# Nanobody variants against ubiquitin-related modifier 1

The target is ubiquitin-related modifier 1 from *Scheffersomyces stipitis*.

Target sequence: MGFKVKVEFLGGLDVISNKVREHSLKVPLEEGEATVKDLIELITKSIIADPKDIPVFIEDDTVRPGILVLINDTDWELEGMEEYVLESGDVFTFTSTLHGG

Starting nanobody, numbered sequentially: QVQLQESGGGLVQAGGSLRLSCTTSGRTSLIIAESWFRQAPGEEREFVGAILVVIDHIDYADSVKGRFTISRDNAKNTFYLQMNSLKTEDTAVYYCAAAVLHRKRIIEYYEYWGQGTQVTVSS

Computed backbone of the complex, before any changes:
């Protein structure tokens, strides 16, 4: 039995998930703790169905530089970024800074 | 350690229907997405649709929405592509694929693939 987190896509990122802005994800735990790094892989493989859309979200094996990441409304830089350990009920927000076109 | 095998390809007239099957084996409990792709001669491989197991959602490419349906039979470890209202442009080799969460690198996407089955739609 895993636990659930919420993932929100803002700033036009919801295109990667068929225009659905909010997702409840079951985190499949077999061992240990899951981190934001694990969540990024899970998002990529579970929400982004078509690989051509991966670059909208991923660059160099992590979120691309133009994406702001919030953990429970707090900038992930204050929470340990990719090493943050997921907790049940956490809300992760991914928002793009738009550049016009 | 997941193996996939397609079946059900063949020749069909435009407007007709065909159902493809993909049987999965091995460590199937690790699968978080199951998908269909297709590739016509001289073209790049094209996404057709996927079962996104974690969010319990089925997504389709725009070109096949309303005509193709994906389903799964858990007892048989098999998922299907039901293709209706077939057009000549649907002619391709169809591949099934699977993704697993292996907690290493995310650039390896759909790690396991079948060998493909030919679908030919005649006018």
């Amino acid at each position: 039995m895993g636990f659930k987190v919420k993932v929100e896509f803002l700033g036009g990122l919801d295109v990667i998930s068929n225009k659905v802005r909010e997702h409840s994800l079951k985190v499949p735990l077999e061992e240990g703790e899951a981190t934001v790094k694990d969540l990024i892989e899970l998002i990529t493989k579970s929400i982004i169905a078509d690989p051509k859309d991966i670059p909208v979200f991923i660059e160099d094996d992590t979120v691309r530089p133009g994406i702001l990441v919030l953990i429970n409304d707090t900038d992930w830089e204050l929470e340990g970024m990719e090493e943050y350990v997921l907790e049940s009920g956490d809300v992760f927000t991914f928002t793009s800074t738009l550049h016009g076109g | 350690q997941v193996q996939l095998q397609e079946s059900g390809g063949g020749l069909v007239q435009a407007g007709g229907s065909l159902r493809l099957s993909c049987t999965t084996s091995g460590r199937t409990s690790l699968i978080i997405a199951e998908s269909w792709f297709r590739q016509a001669p001289g073209e790049e491989r094209e996404f057709v649709g996927a079962i996104l197991v974690v969010i319990d959602h089925i997504d389709y490419a725009d070109s096949v929405k309303g005509r193709f349906t994906i389903s799964r039979d858990n007892a048989k470890n098999t998922f299907y592509l039901q293709m209706n209202s077939l057009k000549t442009e649907d002619t391709a080799v169809y591949y099934c694929a699977a993704a697993v969460l292996h907690r290493k690198r995310i650039i390896e996407y759909y790690e396991y693939w079948g060998q493909g089955t030919q679908v030919t739609v005649s006018s």

All structures, and all verdicts on whether a mutation strengthens, weakens or maintains binding, come from computation rather than measurement.

## CDR3 and the neighboring loops

The first variant, A99Y/H102Y/R103N, is predicted to bind far worse than the starting design. Originally, binder Ala99 rests against target Lys45, His102 hydrogen-bonds to target Glu41 and Lys45, and Arg103 engages target Glu33, Asp38 and Glu41. Asparagine cannot keep the salt bridge to Asp38, and tyrosine may crowd position 99, but the variant has no reliable pose in which to check either idea.

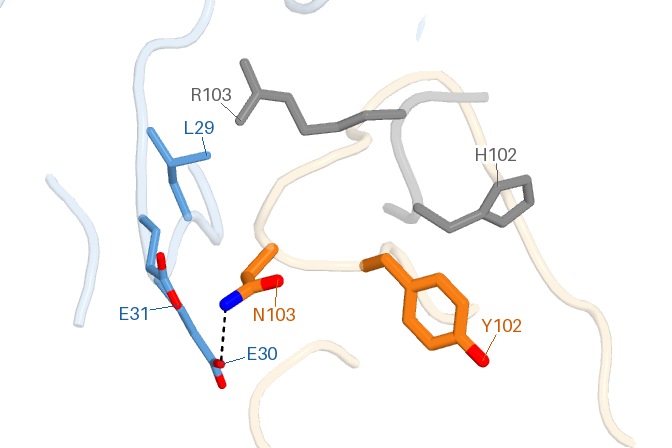
R103N and H102Y near target Leu29, Glu30 and Glu31, with the earlier binder overlaid on the new pose, old side chains gray, new ones orange and target residues blue. The close-ups each come from a single predicted structure, whose polar contacts are dashed; the text counts only contacts that most of the models share.

With A33D/D59S/Y109L, predicted affinity is lower than at the start. Binder Ala33 originally grazes target Lys45, Asp59 meets target Ala49, and Tyr109 lies across target Thr44, Lys45, Pro51 and Ile54 while hydrogen-bonding to the Ile48 backbone. The new complex is too uncertain to show which mutation matters.

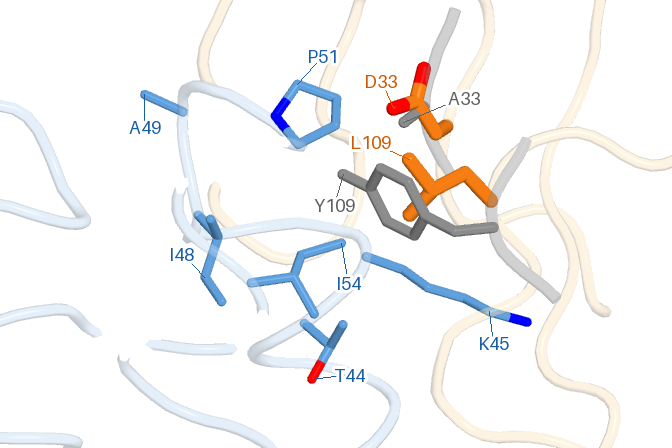
Y109L and A33D with target Thr44, Lys45, Ile48, Ala49, Pro51 and Ile54.

I32A/Y109T/E111R is predicted to bind much more weakly than the start. It shrinks binder Ile32, which sits against target Leu42 and Lys45, removes the Tyr109 ring, and reverses the charge of Glu111, a salt-bridge partner of target Lys45. Repulsion from that lysine is plausible, but the pose is unresolved and the effects cannot be separated.

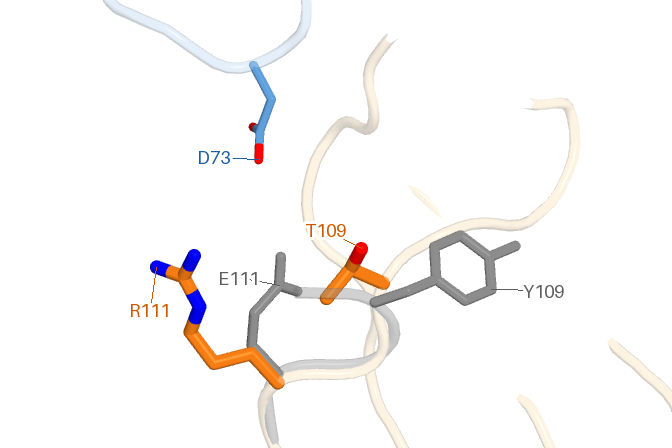
Y109T and E111R near target Asp73, with the earlier binder overlaid on the new pose.

For D59L/H102Y/I107K, predicted affinity is far lower, so the starting design remains the current lead. There, binder Asp59 contacts target Ala49, His102 bonds to target Glu41 and Lys45, and Ile107 only brushes target Asp61. No dependable placement emerges for the variant, leaving the cause open.

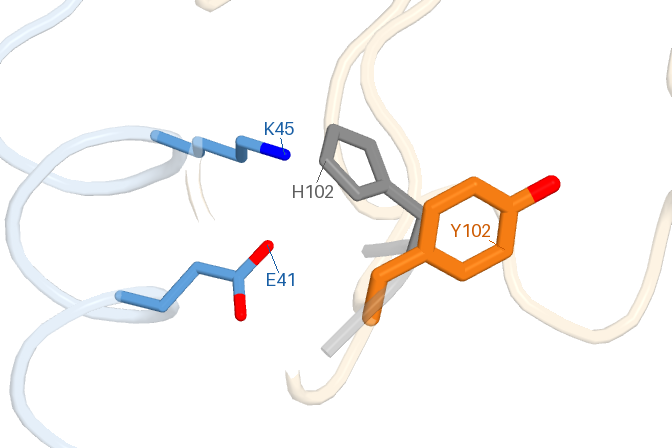
H102Y with target Glu41 and Lys45.

## CDR1 and the tip of CDR3

L30I/H57R is predicted to bind better and becomes the current lead. Binder Leu30 only skims target Glu30, whereas Ile30 settles against target Pro28 and Leu29. Branching closer to the backbone may suit this nonpolar stretch of loop. Neither histidine nor arginine at binder position 57 holds a steady contact, though this comparison alone cannot divide the credit.

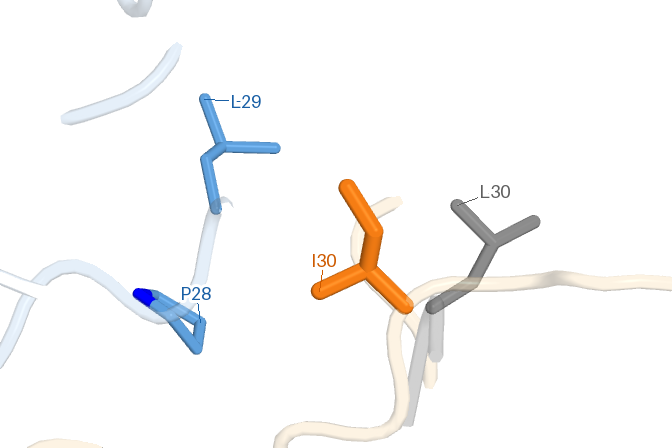
L30I beside target Pro28 and Leu29, with the earlier binder overlaid on the new pose.

Adding L101T/R105Y to the current lead gives much lower predicted affinity. Binder Leu101 lies against target Glu41 and Leu42, while Arg105 has only glancing contact with target Glu41 and Asp61. A small, polar threonine might cover the target helix less well, but the variant lacks a trustworthy pose, and the tyrosine could also be responsible.

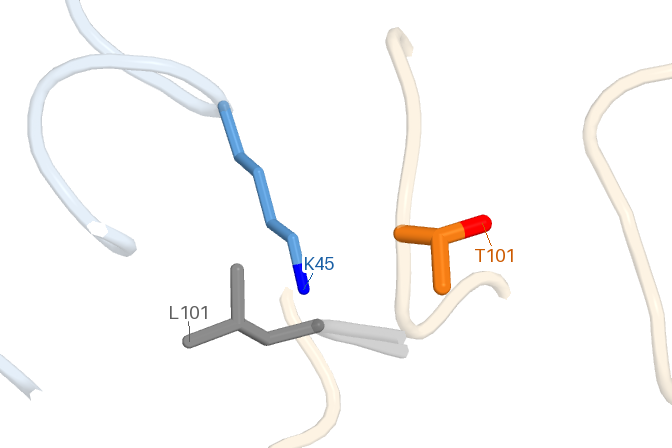
L101T near target Lys45, with the earlier binder overlaid on the new pose.

I106G alone is predicted to bind far more weakly. Binder Ile106 nestles among target Glu41, Thr44 and Asp61, and its backbone hydrogen-bonds to Asp61. Glycine retains only a faint contact with Asp61. The side chain probably both fills this space and steadies the loop for the backbone bond, which flexible glycine would do poorly.

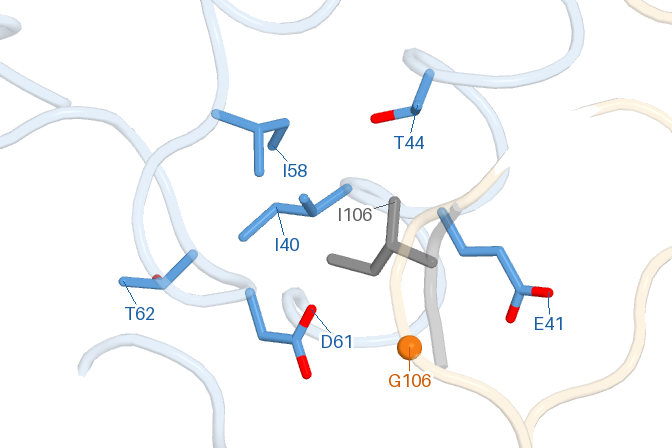
I106G with target Ile40, Glu41, Thr44, Ile58, Asp61 and Thr62.

The R103K variant is predicted to bind worse. Binder Lys103 preserves the salt bridge to target Asp38 but lacks the hydrogen bonds that Arg103 makes to the target's Glu33 backbone and Glu41. Binder Leu101 also loses its packing against the helix. Charge alone seems insufficient here, perhaps because arginine's broad guanidinium group can reach several partners at once.

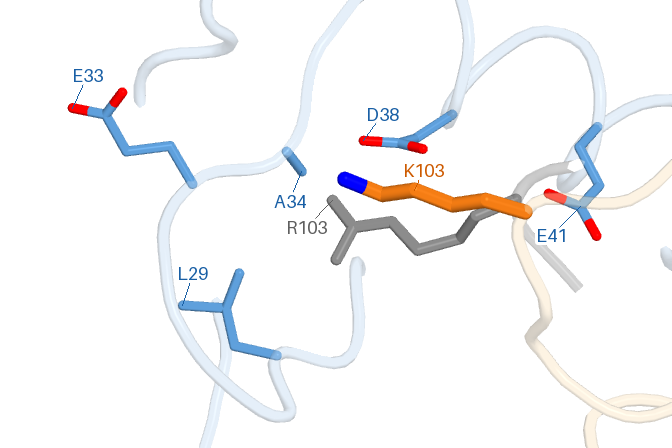
R103K with target Leu29, Glu33, Ala34, Asp38 and Glu41.

I30L, which restores the starting residue while keeping binder Arg57, lowers predicted affinity. Leucine leaves target Pro28 and Leu29 for Glu30, and a new salt bridge from binder Arg27 to that glutamate does not compensate. This isolates position 30 and supports a preference for isoleucine, which stays in the current lead.

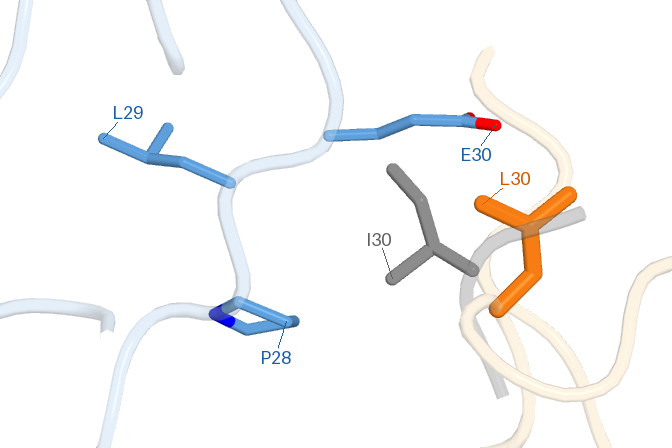
I30L with target Pro28, Leu29 and Glu30.

## Around target Lys45 and Ser46

E111D is predicted to bind far more tightly and is carried forward. Binder Glu111 has no stable target contact in the preceding lead, whereas Asp111 forms a salt bridge with target Lys45. Backbone hydrogen bonds to target Ser46 also appear from binder Ile32, Val53 and Val54. Since the charge is unchanged, the shorter side chain presumably places it better and lets CDR1 and CDR2 seat against the end of the helix.

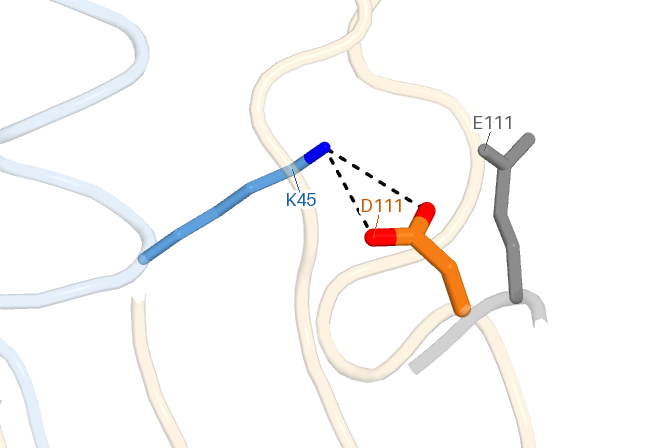
E111D with target Lys45.

With I55V/H102V/Y109T, predicted affinity is higher, and all three mutations join the current lead. Binder Val55 keeps isoleucine's contacts with target Leu25 and Ile47 but not His23. Val102 preserves the backbone bond to target Glu41, which needs no histidine ring. Thr109 only grazes target Thr44, Pro51 and Ile54, where tyrosine lay firmly. Binder Arg57 meanwhile trades target Ser17 and Val20 for a hydrogen bond to the Ile47 backbone. These contacts do not clearly explain the gain, but the ring at position 109 is evidently dispensable in this combination.

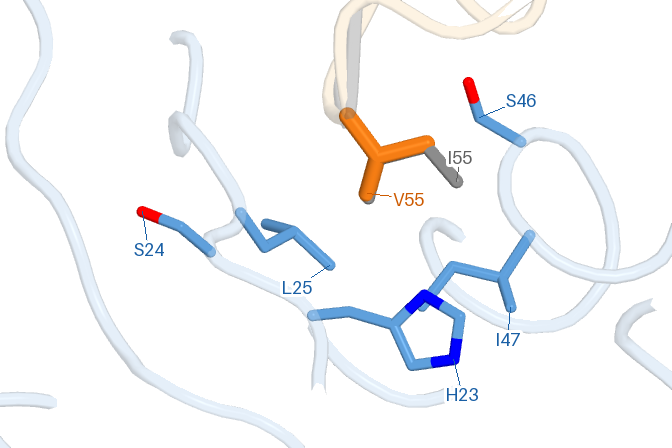
I55V with target His23, Ser24, Leu25, Ser46 and Ile47.

V100D is predicted to bind much worse than this new lead. Both residues make the same backbone hydrogen bond to target Lys45, but CDR1 loosens: binder Ile30 loses target Pro28, and Ile32 loses target Leu42 and Ser46. New framework contacts with target Lys52 do not offset this. Replacing a nonpolar side chain with a charge may disturb how the binder's loops fit together.

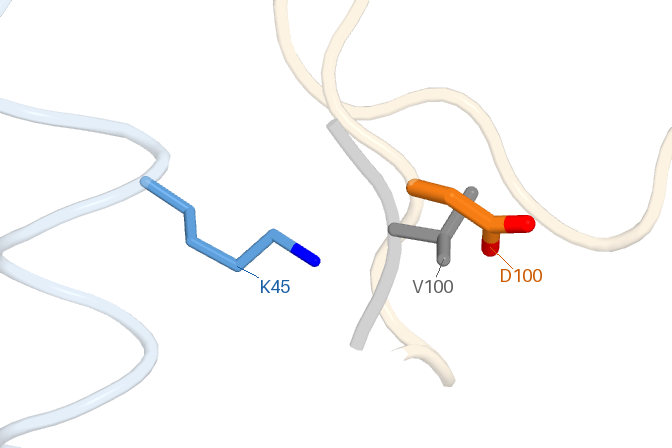
V100D with target Lys45.

Predicted affinity is far lower for V53N/V55H/T109E. In the current lead, binder Val53 bonds through its backbone to target Ser46, Val55 meets target Leu25 and Ile47, and Thr109 sits at the fringe of the interface. More polar CDR2 residues may suit that hydrophobic patch poorly, though without a settled pose no single mutation can be blamed.

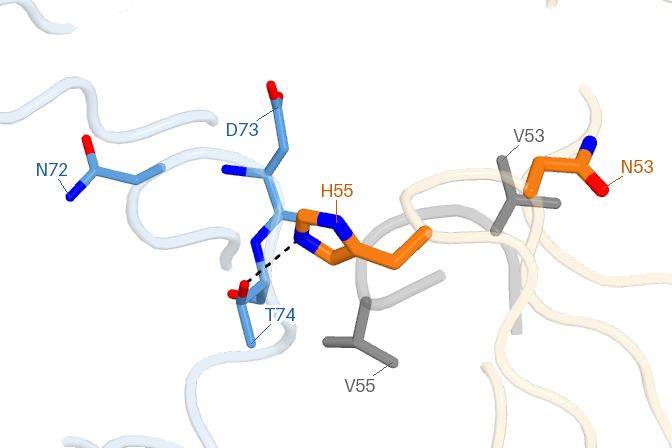
V55H and V53N near target Asn72, Asp73 and Thr74, with the earlier binder overlaid on the new pose.

I32S/L101I is predicted to bind much more weakly. Binder Ser32 still touches target Lys45 and adds a hydrogen bond to its backbone, but gives up isoleucine's contacts with Leu42 and Ser46. Binder Ile101 reaches only target Leu42, where leucine also covers Leu29 and Glu41. Both mutations thin the packing around the helix, so either could contribute.

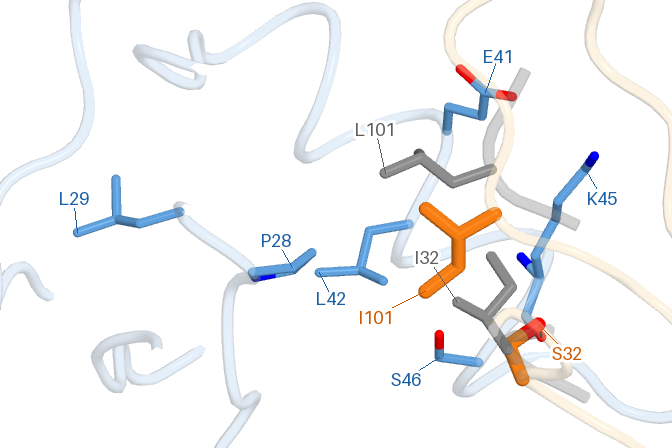
I32S and L101I with target Pro28, Leu29, Glu41, Leu42, Lys45 and Ser46.

## The two flanks of the helix

On its own, D59L gives far lower predicted affinity. Binder Asp59 lightly touches target Asn18, Ile47 and Ala49, while leucine presses against Asn18. Binder Arg57 loses its bond to the target Ile47 backbone, and some CDR3 packing disappears. Aspartate may suit this polar edge or help orient Arg57, although its slight direct contacts hardly explain so large an effect.

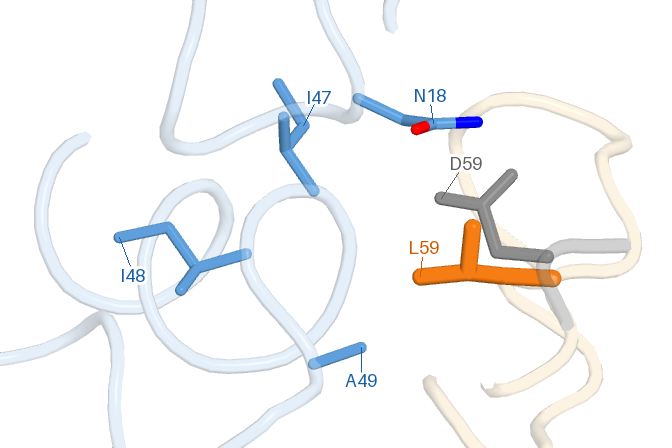
D59L with target Asn18, Ile47, Ile48 and Ala49.

A33N/R103I is predicted to bind far worse. Binder Asn33 gains a hydrogen bond to the backbone of target Lys45, a residue alanine only brushes. Binder Ile103 rests against target Asp38 and Glu41 without arginine's salt bridge or hydrogen bonds, and Ile30 and Ile32 lose contacts too. A nonpolar residue probably suits this acidic patch poorly, but the asparagine may share the blame.

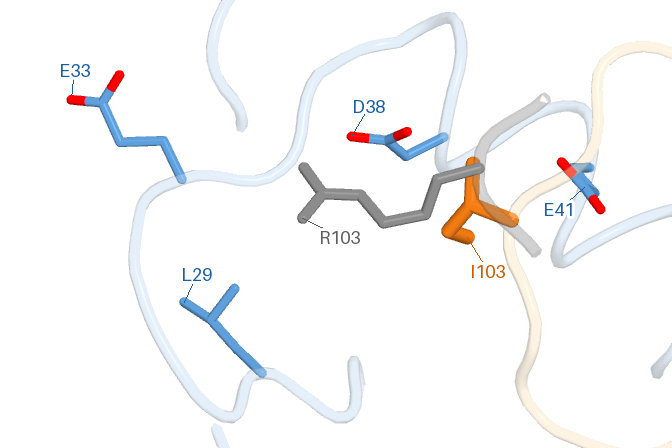
R103I with target Leu29, Glu33, Asp38 and Glu41.

## The whole interface

The best design in the series carries L30I/I55V/H57R/H102V/Y109T/E111D. It is predicted to bind far more tightly than the start, with a confidently modelled interface.

Final sequence: QVQLQESGGGLVQAGGSLRLSCTTSGRTSIIIAESWFRQAPGEEREFVGAILVVVDRIDYADSVKGRFTISRDNAKNTFYLQMNSLKTEDTAVYYCAAAVLVRKRIIETYDYWGQGTQVTVSS

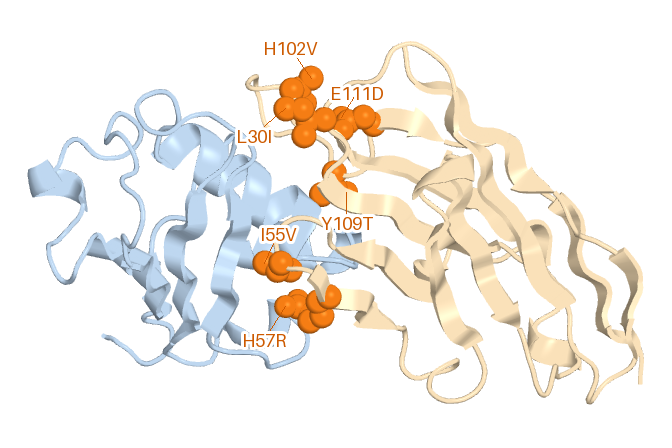
The final complex, with the target pale blue, the binder pale orange and side chains that differ from the start as orange spheres.

The predictions favor a binder that surrounds the target helix from Asp38 to Ile47 with aliphatic side chains. Binder Ile32 and Leu101 cover target Leu42, Ile106 lies against target Ile40 and Glu41, and Ile30 reaches target Pro28. The binder's Leu52, Val54 and Val55 share the patch around target Leu25 and Ile47. Aromatic binder residues Phe37, Phe47 and Tyr110 meet target Ala49 to Pro51, though no variant tests them.

Among charged binder residues, the predictions prefer arginine at 103 for target Asp38 and the Glu33 backbone, the short aspartate at 111 for target Lys45, and aspartate over leucine at 59. Backbone hydrogen bonds to target Glu41, Lys45, Ser46 and Asp61 complete the fit, and binder positions 102 and 109 can accept smaller residues.

The single mutations argue against glycine at binder position 106, aspartate at 100, lysine at 103 and leucine at 30 or 59. More broadly, the predictions disfavor gaining a local contact at the expense of packing and backbone bonds along the helix.